A Nanobody Against ClpS, Step by Step

Our target is the bacterial protein ClpS, an adapter that delivers substrates to the ATP-dependent Clp protease. The site is a helical surface where hydrophobic side chains sit among acidic ones, and our binder is a nanobody.

The target sequence is: MSSCTSCEVKDQTNTAQLPEWGKRYKVILLNDDVTTMDFVVMILLDVFLKSFDDAVELMFQIHYEGMGIAGVYVKEIAEAKQEQVRQLAAAAGFPLRCTLMQE

The starting nanobody is: QVQLVESGGGLVQAGGSLRLSCAASGFTGRIYSMAWYRQAPGKEREWVAAIFPESGITRYADSVKGRFTISRDNAKNTVYLQMNSLKPEDTAVYYCNVWIELPGGTSGEYWGQGTQVTVSA

Structure prediction before any mutation:
């Protein structure tokens, strides 16, 4: 299934030595008891550019399953998305957590 | 069973107005969102507008912003789309969409049958 013609060789013992351009990170939103459903949908629409339908569906996944993957990006973009979520949540007064996990 | 009843479509001259309605019934639970989509012949269905009934927050696609207004009757589980300054490119089948939070911690998505809007030059 891999379509990458310049694919990195993934080796768990050598992951830290792989060039950063080949590494991708999941941007994960975590459920909490304070952040509103509407705010989560707005984040998915505005930061992650989801279609309206995908945003609502993913919000329900986060709400009922505890977490959801908002997108997968190279490190610099994933970090920018994480920081954007942090800033918007802080401005709205919500404790929404956004974490990164290497794909 | 969830029923969505759409009405208000028709033929109108460019610059005119139409008001679409969609009434939701036949469910237990809470409507989380109500939205309108449209599909022109040979094109993919595209989102037009949405409202979150409890908060009253609305969102619009750029192509309709300033011309279309989505609203809800709080008592009737009904969403409206007021379409002003209509253009021929607004010609499409318009679909009502709702997301419902169901008992037991699940959700459901439901679509209406569609109502035709035709805008003549």
């Amino acid at each position: 299934m891999s379509s990458c013609t310049s694919c990195e060789v993934k080796d768990q013992t050598n992951t830290a030595q792989l060039p950063e351009w080949g590494k991708r990170y999941k941007v994960i939103l975590l459920n909490d008891d304070v952040t509103t459903m509407d705010f989560v949908v707005m984040i998915l629409l505005d930061v992650f550019l989801k279609s309206f339908d995908d945003a609502v569906e993913l919000m329900f996944q986060i709400h009922y399953e505890g977490m959801g993957i908002a997108g997968v990006y190279v490190k610099e973009i994933a970090e920018a998305k994480q920081e954007q979520v942090r800033q918007l949540a802080a401005a709205a007064g919500f404790p929404l957590r956004c974490t990164l996990m290497q794909e | 069973q969830v029923q969505l009843v759409e009405s208000g479509g028709g033929l109108v001259q460019a610059g005119g107005s139409l008001r679409l309605s969609c009434a939701a019934s036949g469910f237990t639970g809470r409507i989380y969102s109500m939205a309108w989509y449209r599909q022109a012949p040979g094109k993919e269905r595209e989102w037009v507008a949405a409202i979150f009934p409890e908060s009253g927050i609305t969102r619009y696609a750029d192509s309709v912003k300033g011309r279309f207004t989505i609203s809800r009757d709080n008592a009737k589980n009904t969403v409206y789309l007021q379409m002003n300054s209509l253009k021929p490119e607004d010609t499409a089948v318009y679909y009502c969409n709702v997301w419902i939070e169901l008992p037991g911690g699940t959700s459901g998505e439901y679509w209406g049958q569609g109502t035709q809007v035709t805008v003549s030059a």

Numbering runs sequentially along each chain, without an antibody scheme. Every structure and binding outcome here is computed, and none is measured.

On the target, the site includes Met37, Val41, Met42, Phe52, Val56, Met59, Phe60 and Tyr64, with negative charges at Asp38, Asp46, Asp53 and Glu57. Both chains have a Phe52, so I will say whose I mean. Mutations are always in the nanobody, and each step builds on the running best.

We begin in CDR3 with Glu101Arg. This variant's predicted binding falls far below that of the starting design. The glutamate lies against the target's Phe60 and hydrogen bonds to its Tyr64. Arginine keeps the first contact but loses the second, so a long, positive side chain seems a poor fit here.

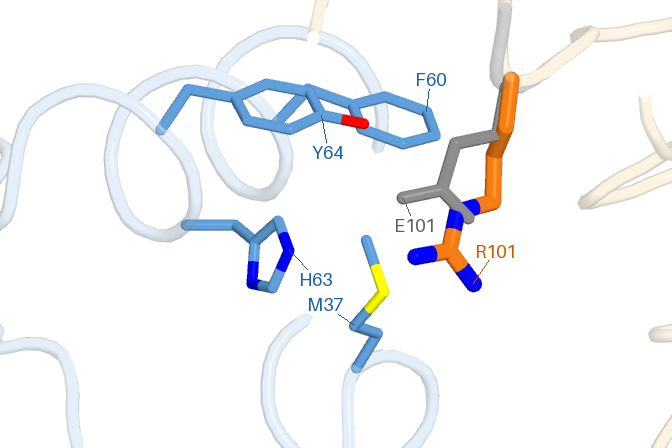
Glu101Arg beside the target's Met37, Phe60, His63 and Tyr64, with the old side chain gray, the new one orange and target residues blue. Only one of the repeated predictions is pictured each time, with dashes for its possible hydrogen bonds; only those that persist from model to model count as bonds in the text.

At the same position, we try Glu101Asp. As far as predicted binding goes, it is beneficial, and we carry it forward. Aspartate makes the same contacts with the target's Phe60 and Tyr64, so these do not explain the gain. Perhaps the shorter acid holds the hydrogen bond with less flexibility to give up.

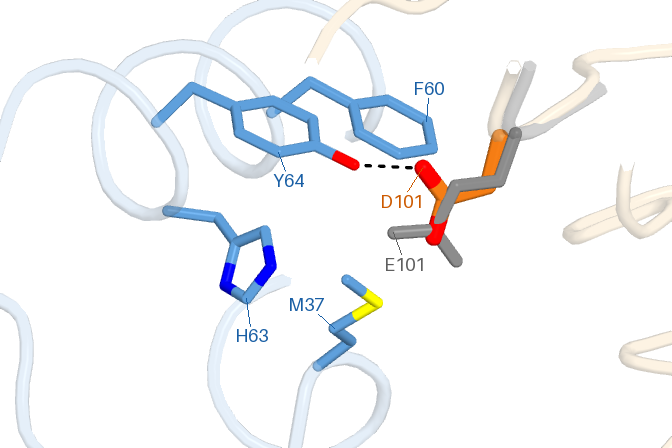
Glu101Asp with the target's Met37, Phe60, His63 and Tyr64.

Over in CDR1, we make Ser33Phe. The modelled complex binds much less tightly than the running best. Serine sits against the target's Phe52, and with phenylalanine no reliable binding arrangement emerges. There is probably no room for a second ring.

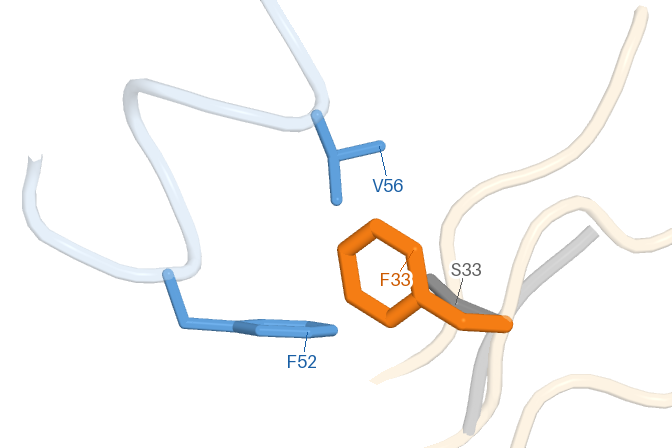
Ser33Phe, overlaid on the earlier design's pose, with the target's Phe52 and Val56.

Next comes Tyr32Phe + Phe52Val. Judged against the running best, the predicted hold is far looser. In CDR1, Tyr32 nestles among the target's Met37, Val41, Val56, Met59 and Phe60, hydrogen bonding to Asp38 and the nearby backbone. In CDR2, the nanobody's Phe52 covers the target's Asp38, Val41, Met42 and Phe52. The variant cannot be placed with confidence, and this step alone cannot say which mutation is responsible.

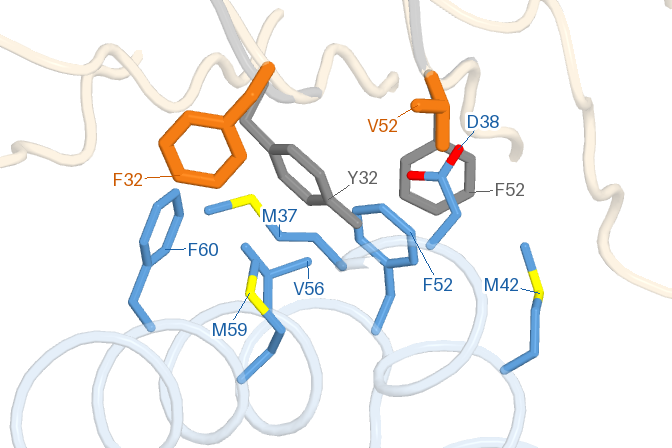
Tyr32Phe + Phe52Val, overlaid on the earlier pose, with the target's Met37, Asp38, Met42, Phe52, Val56, Met59 and Phe60.

Now take Arg59Lys, in CDR2. Its computed binding parallels the running best, so we keep arginine. Lysine still touches the target's Met42 but gives up the salt bridge to Asp46, which suggests that this bridge contributes little.

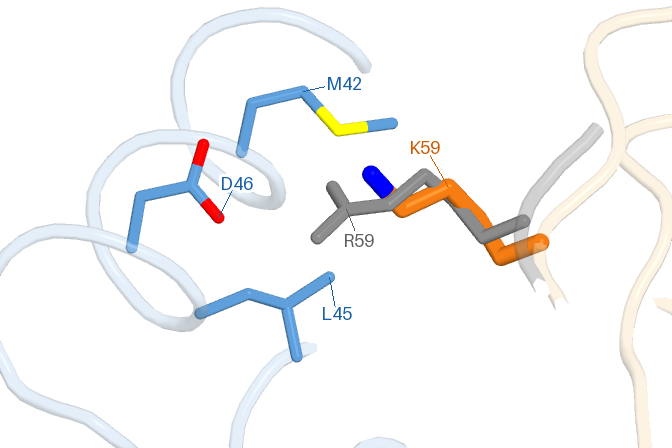
Arg59Lys with the target's Met42, Leu45 and Asp46.

Back in CDR3, we combine Asp101Leu + Gly105Val + Ser107Phe + Glu109Arg. For predicted binding, the set is strongly detrimental. There are new contacts: Val105's backbone bonds to the target's Tyr64, Phe107 spreads over Met37, Phe60 and Tyr64, and Arg109 pairs with Asp53. But Leu101 has no stable partner, and the nanobody's Tyr32 loses Val56, Phe60 and its bond to the Asp38 side chain. The gains may come at the price of unseating that ring.

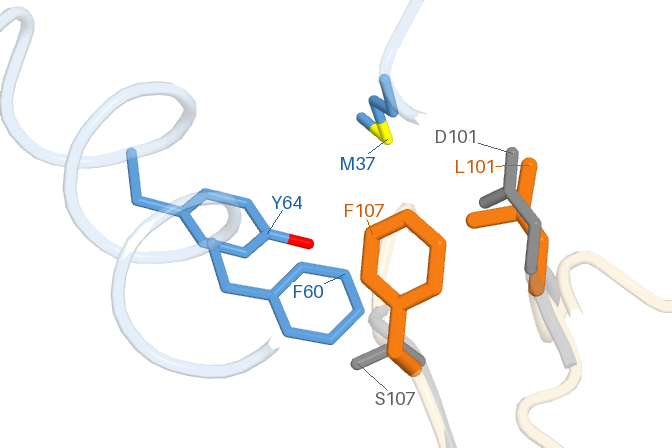
Ser107Phe and Asp101Leu with the target's Met37, Phe60 and Tyr64, the old binder overlaid on the new pose.

What about Tyr32Asn? The complex is expected to bind much less tightly than the running best. Where tyrosine reaches across a whole hydrophobic patch, asparagine yields no dependable pose. It can form hydrogen bonds, but is presumably too small and polar to fill this space.

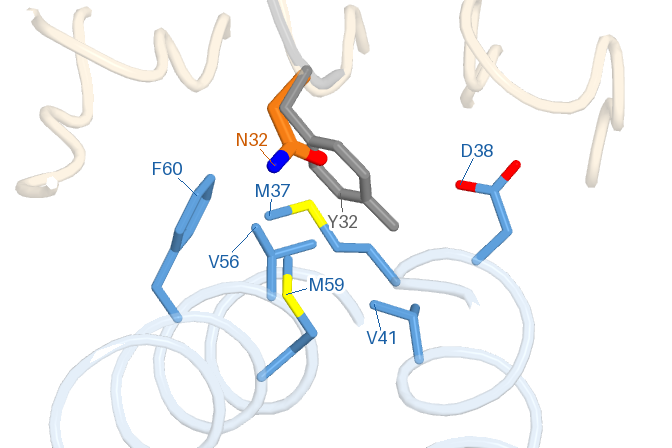
Tyr32Asn, overlaid on the earlier pose, with the target's Met37, Asp38, Val41, Val56, Met59 and Phe60.

We turn to Thr106Ser + Glu109Lys, both in CDR3. The modelled hold on the target is firmer, and this becomes the running best. Position 106 only grazes the target's Tyr64, before and after. Glu109, however, put a negative charge beside the target's Asp53, and lysine turns that repulsion into a salt bridge. That is the likelier cause, though the mutations are not tested apart. The nanobody's Arg59 also picks up a contact with the target's Leu45.

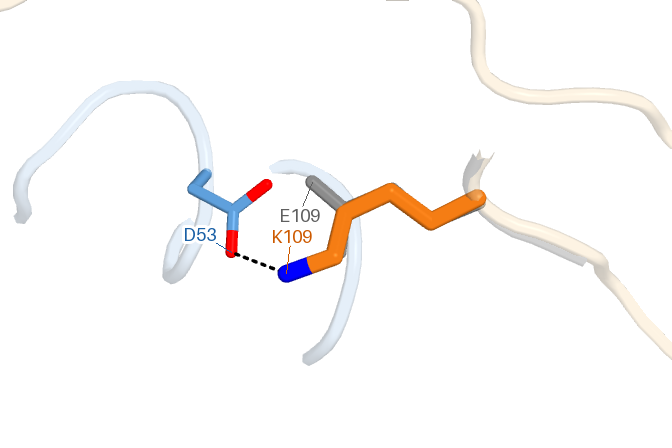
Glu109Lys with the target's Asp53.

On that design we make Tyr32Leu. It underperforms the running best in predicted binding. Leucine keeps the target's Met37 and Phe60, but loses Val41, Val56, Met59 and tyrosine's hydrogen bonds. Being hydrophobic is apparently not enough without the breadth of a ring.

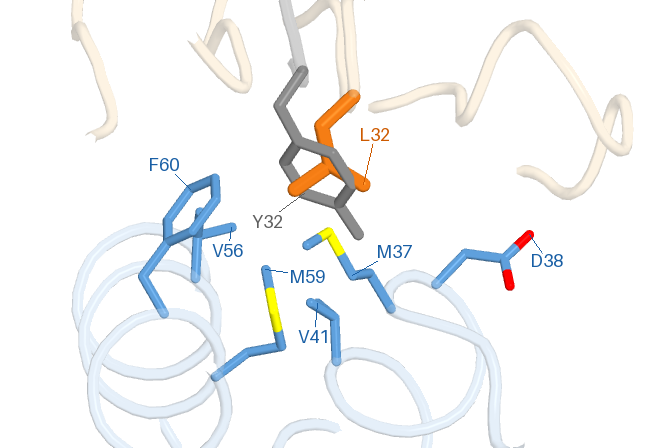
Tyr32Leu with the target's Met37, Asp38, Val41, Val56, Met59 and Phe60.

Then we try Phe52His in CDR2. As far as computed binding goes, it is severely detrimental. Phenylalanine rests on the target's Val41, Met42 and Phe52, whereas the histidine variant finds no convincing placement. A polar ring probably suits these greasy neighbors badly.

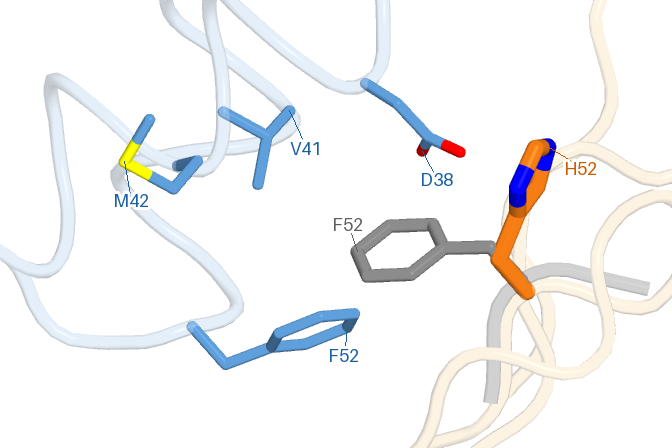
Phe52His with the target's Asp38, Val41, Met42 and Phe52.

Consider Tyr32Trp + Ser107Tyr. The predicted complex binds far less tightly than the running best. Tryptophan covers the same hydrophobic patch, without tyrosine's hydrogen bonds, while Tyr107 adds the target's Glu57 and Tyr64 to its contact with Phe60. The contacts do not account for so large a drop, though crowding is possible.

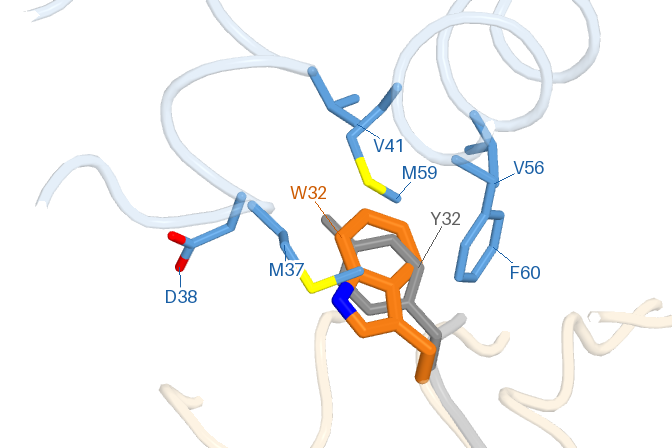
Tyr32Trp with the target's Met37, Asp38, Val41, Val56, Met59 and Phe60.

The following step is Ser33Leu + Phe52Ser + Asp101Ser + Ser107Arg. Its computed grip is much looser than that of the running best. Leu33 and Arg107 gain the target's Val56 and Tyr64, respectively. But Ser52 merely brushes Asp38, Ser101 keeps Tyr64 while losing Phe60, and the nanobody's Tyr32 loses its hydrogen bonds. Lost hydrophobic cover at position 52 is one plausible cause among several.

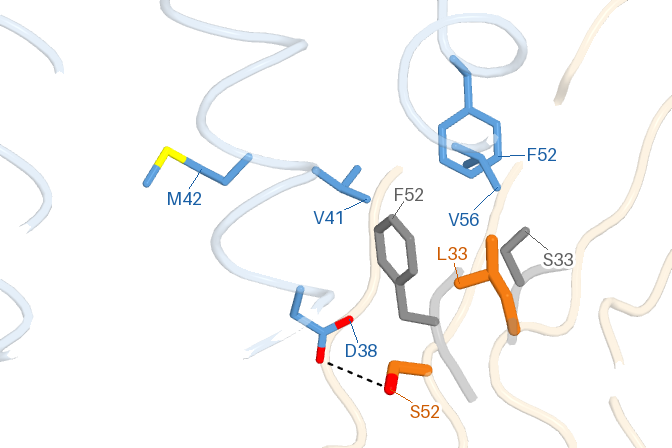
Phe52Ser and Ser33Leu with the target's Asp38, Val41, Met42, Phe52 and Val56.

Now we try Thr28Asn + Tyr32Phe + Phe52Leu + Ser107Ala. Predicted binding matches the running best, which stays. Position 28 remains out of steady contact, and Ala107 touches the target's Phe60 as serine did. Leu52 loses Met42 but keeps the rest. Phe32 covers tyrosine's patch with no hydrogen bonds, suggesting that the ring matters more than the hydroxyl.

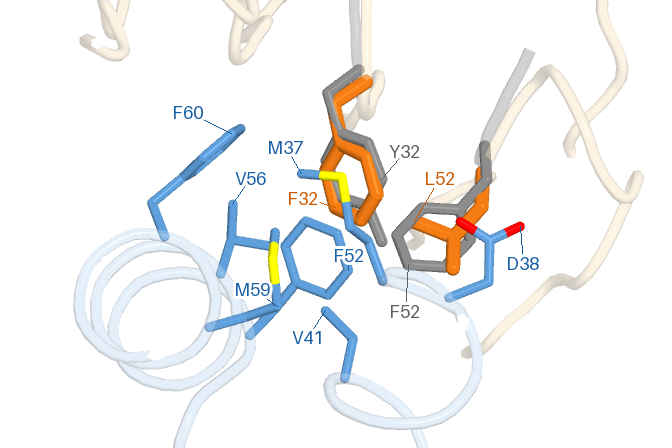
Tyr32Phe and Phe52Leu with the target's Met37, Asp38, Val41, Phe52, Val56, Met59 and Phe60.

A related set is Tyr32Phe + Phe52Leu + Pro103Asp + Ser107Ala. For modelled binding it is neutral, and we leave it behind. Position 103 in CDR3 has no lasting target contact either way. Phe32 and Ala107 behave as in the previous step, while Leu52 touches only the target's Asp38 and Phe52.

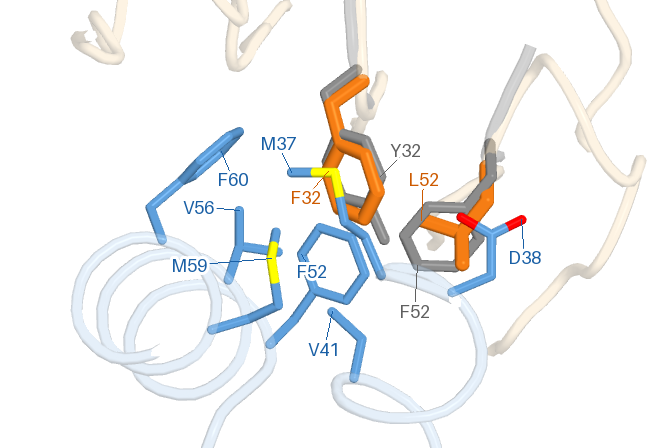
Tyr32Phe and Phe52Leu from this set, with the target's Met37, Asp38, Val41, Phe52, Val56, Met59 and Phe60.

We move to Ala35Leu + Phe52Tyr. This complex is predicted to bind much less tightly than the running best. Both original residues, in CDR1 and CDR2, touch the target's Phe52, and with both enlarged there is no trustworthy pose. Leucine may crowd that ring, or the added hydroxyl may be unwelcome.

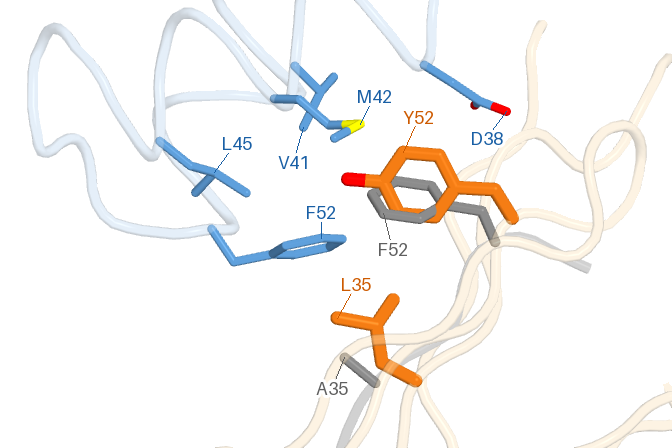
Phe52Tyr and Ala35Leu, overlaid on the earlier pose, with the target's Asp38, Val41, Met42, Leu45 and Phe52.

Here is Phe52Leu on its own. The expected hold is neither appreciably firmer nor looser, so the running best stands. Leucine keeps the target's Asp38 and Phe52 while letting go of Val41 and Met42. This position evidently does not need an aromatic ring.

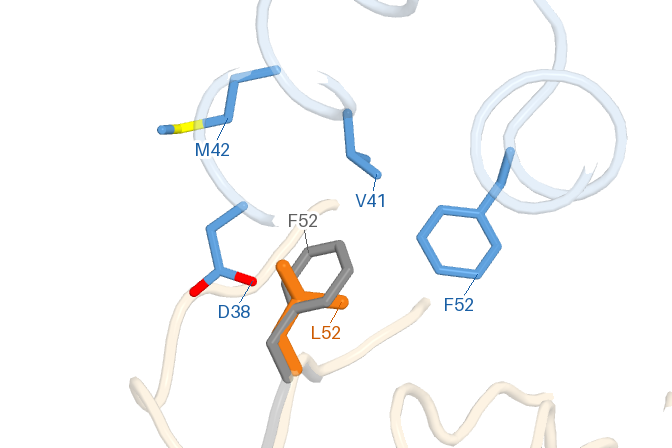
Phe52Leu with the target's Asp38, Val41, Met42 and Phe52.

Next is Tyr32Phe + Met34Tyr + Phe52Leu + Ile57Met. Its predicted binding outperforms the running best, and we adopt the whole set. Phe32 fills its patch, and Leu52 meets the target's Asp38, Val41 and Phe52. In CDR2, Met57 settles on the target's Met42, which isoleucine only skimmed, and the nanobody's Ser55 adds a backbone hydrogen bond to Asp38. Tyr34 lightly touches the target's Phe52. Met57 may supply the cover that Leu52 gives up, but no variant isolates it.

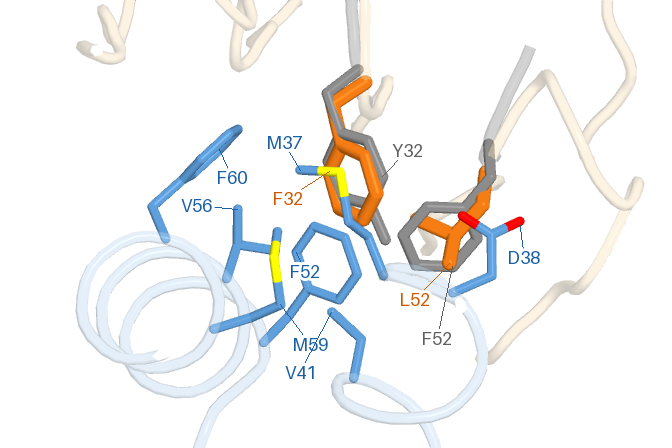
Tyr32Phe and Phe52Leu with the target's Met37, Asp38, Val41, Phe52, Val56, Met59 and Phe60.

From there we make Ser106Lys + Lys109Tyr. As far as predicted binding goes, the pair is highly detrimental. Lys106 loses serine's faint touch on the target's Tyr64. Tyr109 bonds to the backbone of the target's Asp53 but cannot form a salt bridge, and the nanobody's Trp99 stops packing against that aspartate. Losing the charge pair is a likely contributor.

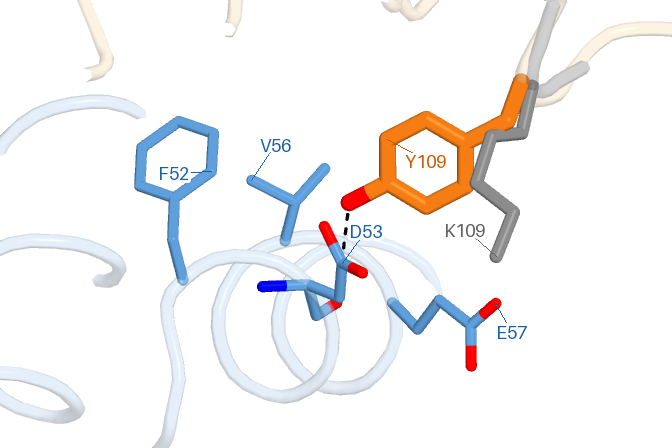
Lys109Tyr with the target's Phe52, Asp53, Val56 and Glu57.

The best design overall therefore carries Tyr32Phe + Met34Tyr + Phe52Leu + Ile57Met + Glu101Asp + Thr106Ser + Glu109Lys. It has a confidently modelled interface and is predicted to bind far better than the start.

Its sequence is: QVQLVESGGGLVQAGGSLRLSCAASGFTGRIFSYAWYRQAPGKEREWVAAILPESGMTRYADSVKGRFTISRDNAKNTVYLQMNSLKPEDTAVYYCNVWIDLPGGSSGKYWGQGTQVTVSA

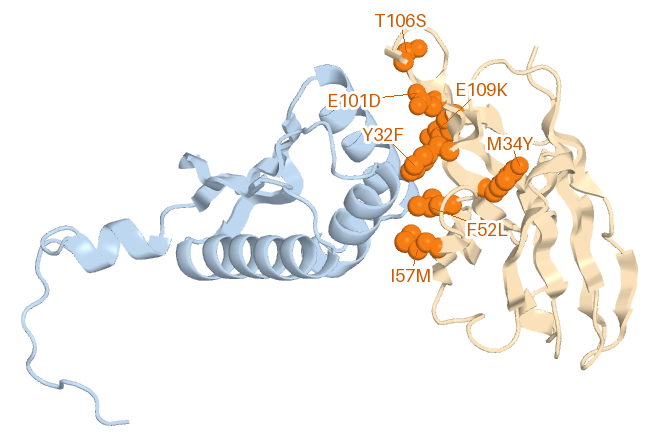
The final complex, with the target pale blue, the binder pale orange and side chains that differ from the start as orange spheres.

So what does ClpS want from a binder? The predictions favor phenylalanine or tyrosine at nanobody position 32, spanning the target's Met37, Val41, Val56, Met59 and Phe60. They favor phenylalanine or leucine at 52, with small residues at 33 and 35 leaving room for the target's Phe52. The nanobody's Trp47, Ala50, Ser55 and Trp99 also carry the interface, though none is varied here.

Around that core, the predictions favor aspartate at 101 for the target's Tyr64 and, with less certainty because they arrive with other mutations, lysine at 109 for Asp53 and methionine at 57 for Met42. They argue against shrinking the side chain at 32, a polar residue at 52, a ring at 33 and arginine at 101. Bulk at 107 also deserves caution, since every combination containing it is predicted to bind far worse, despite the contacts it adds.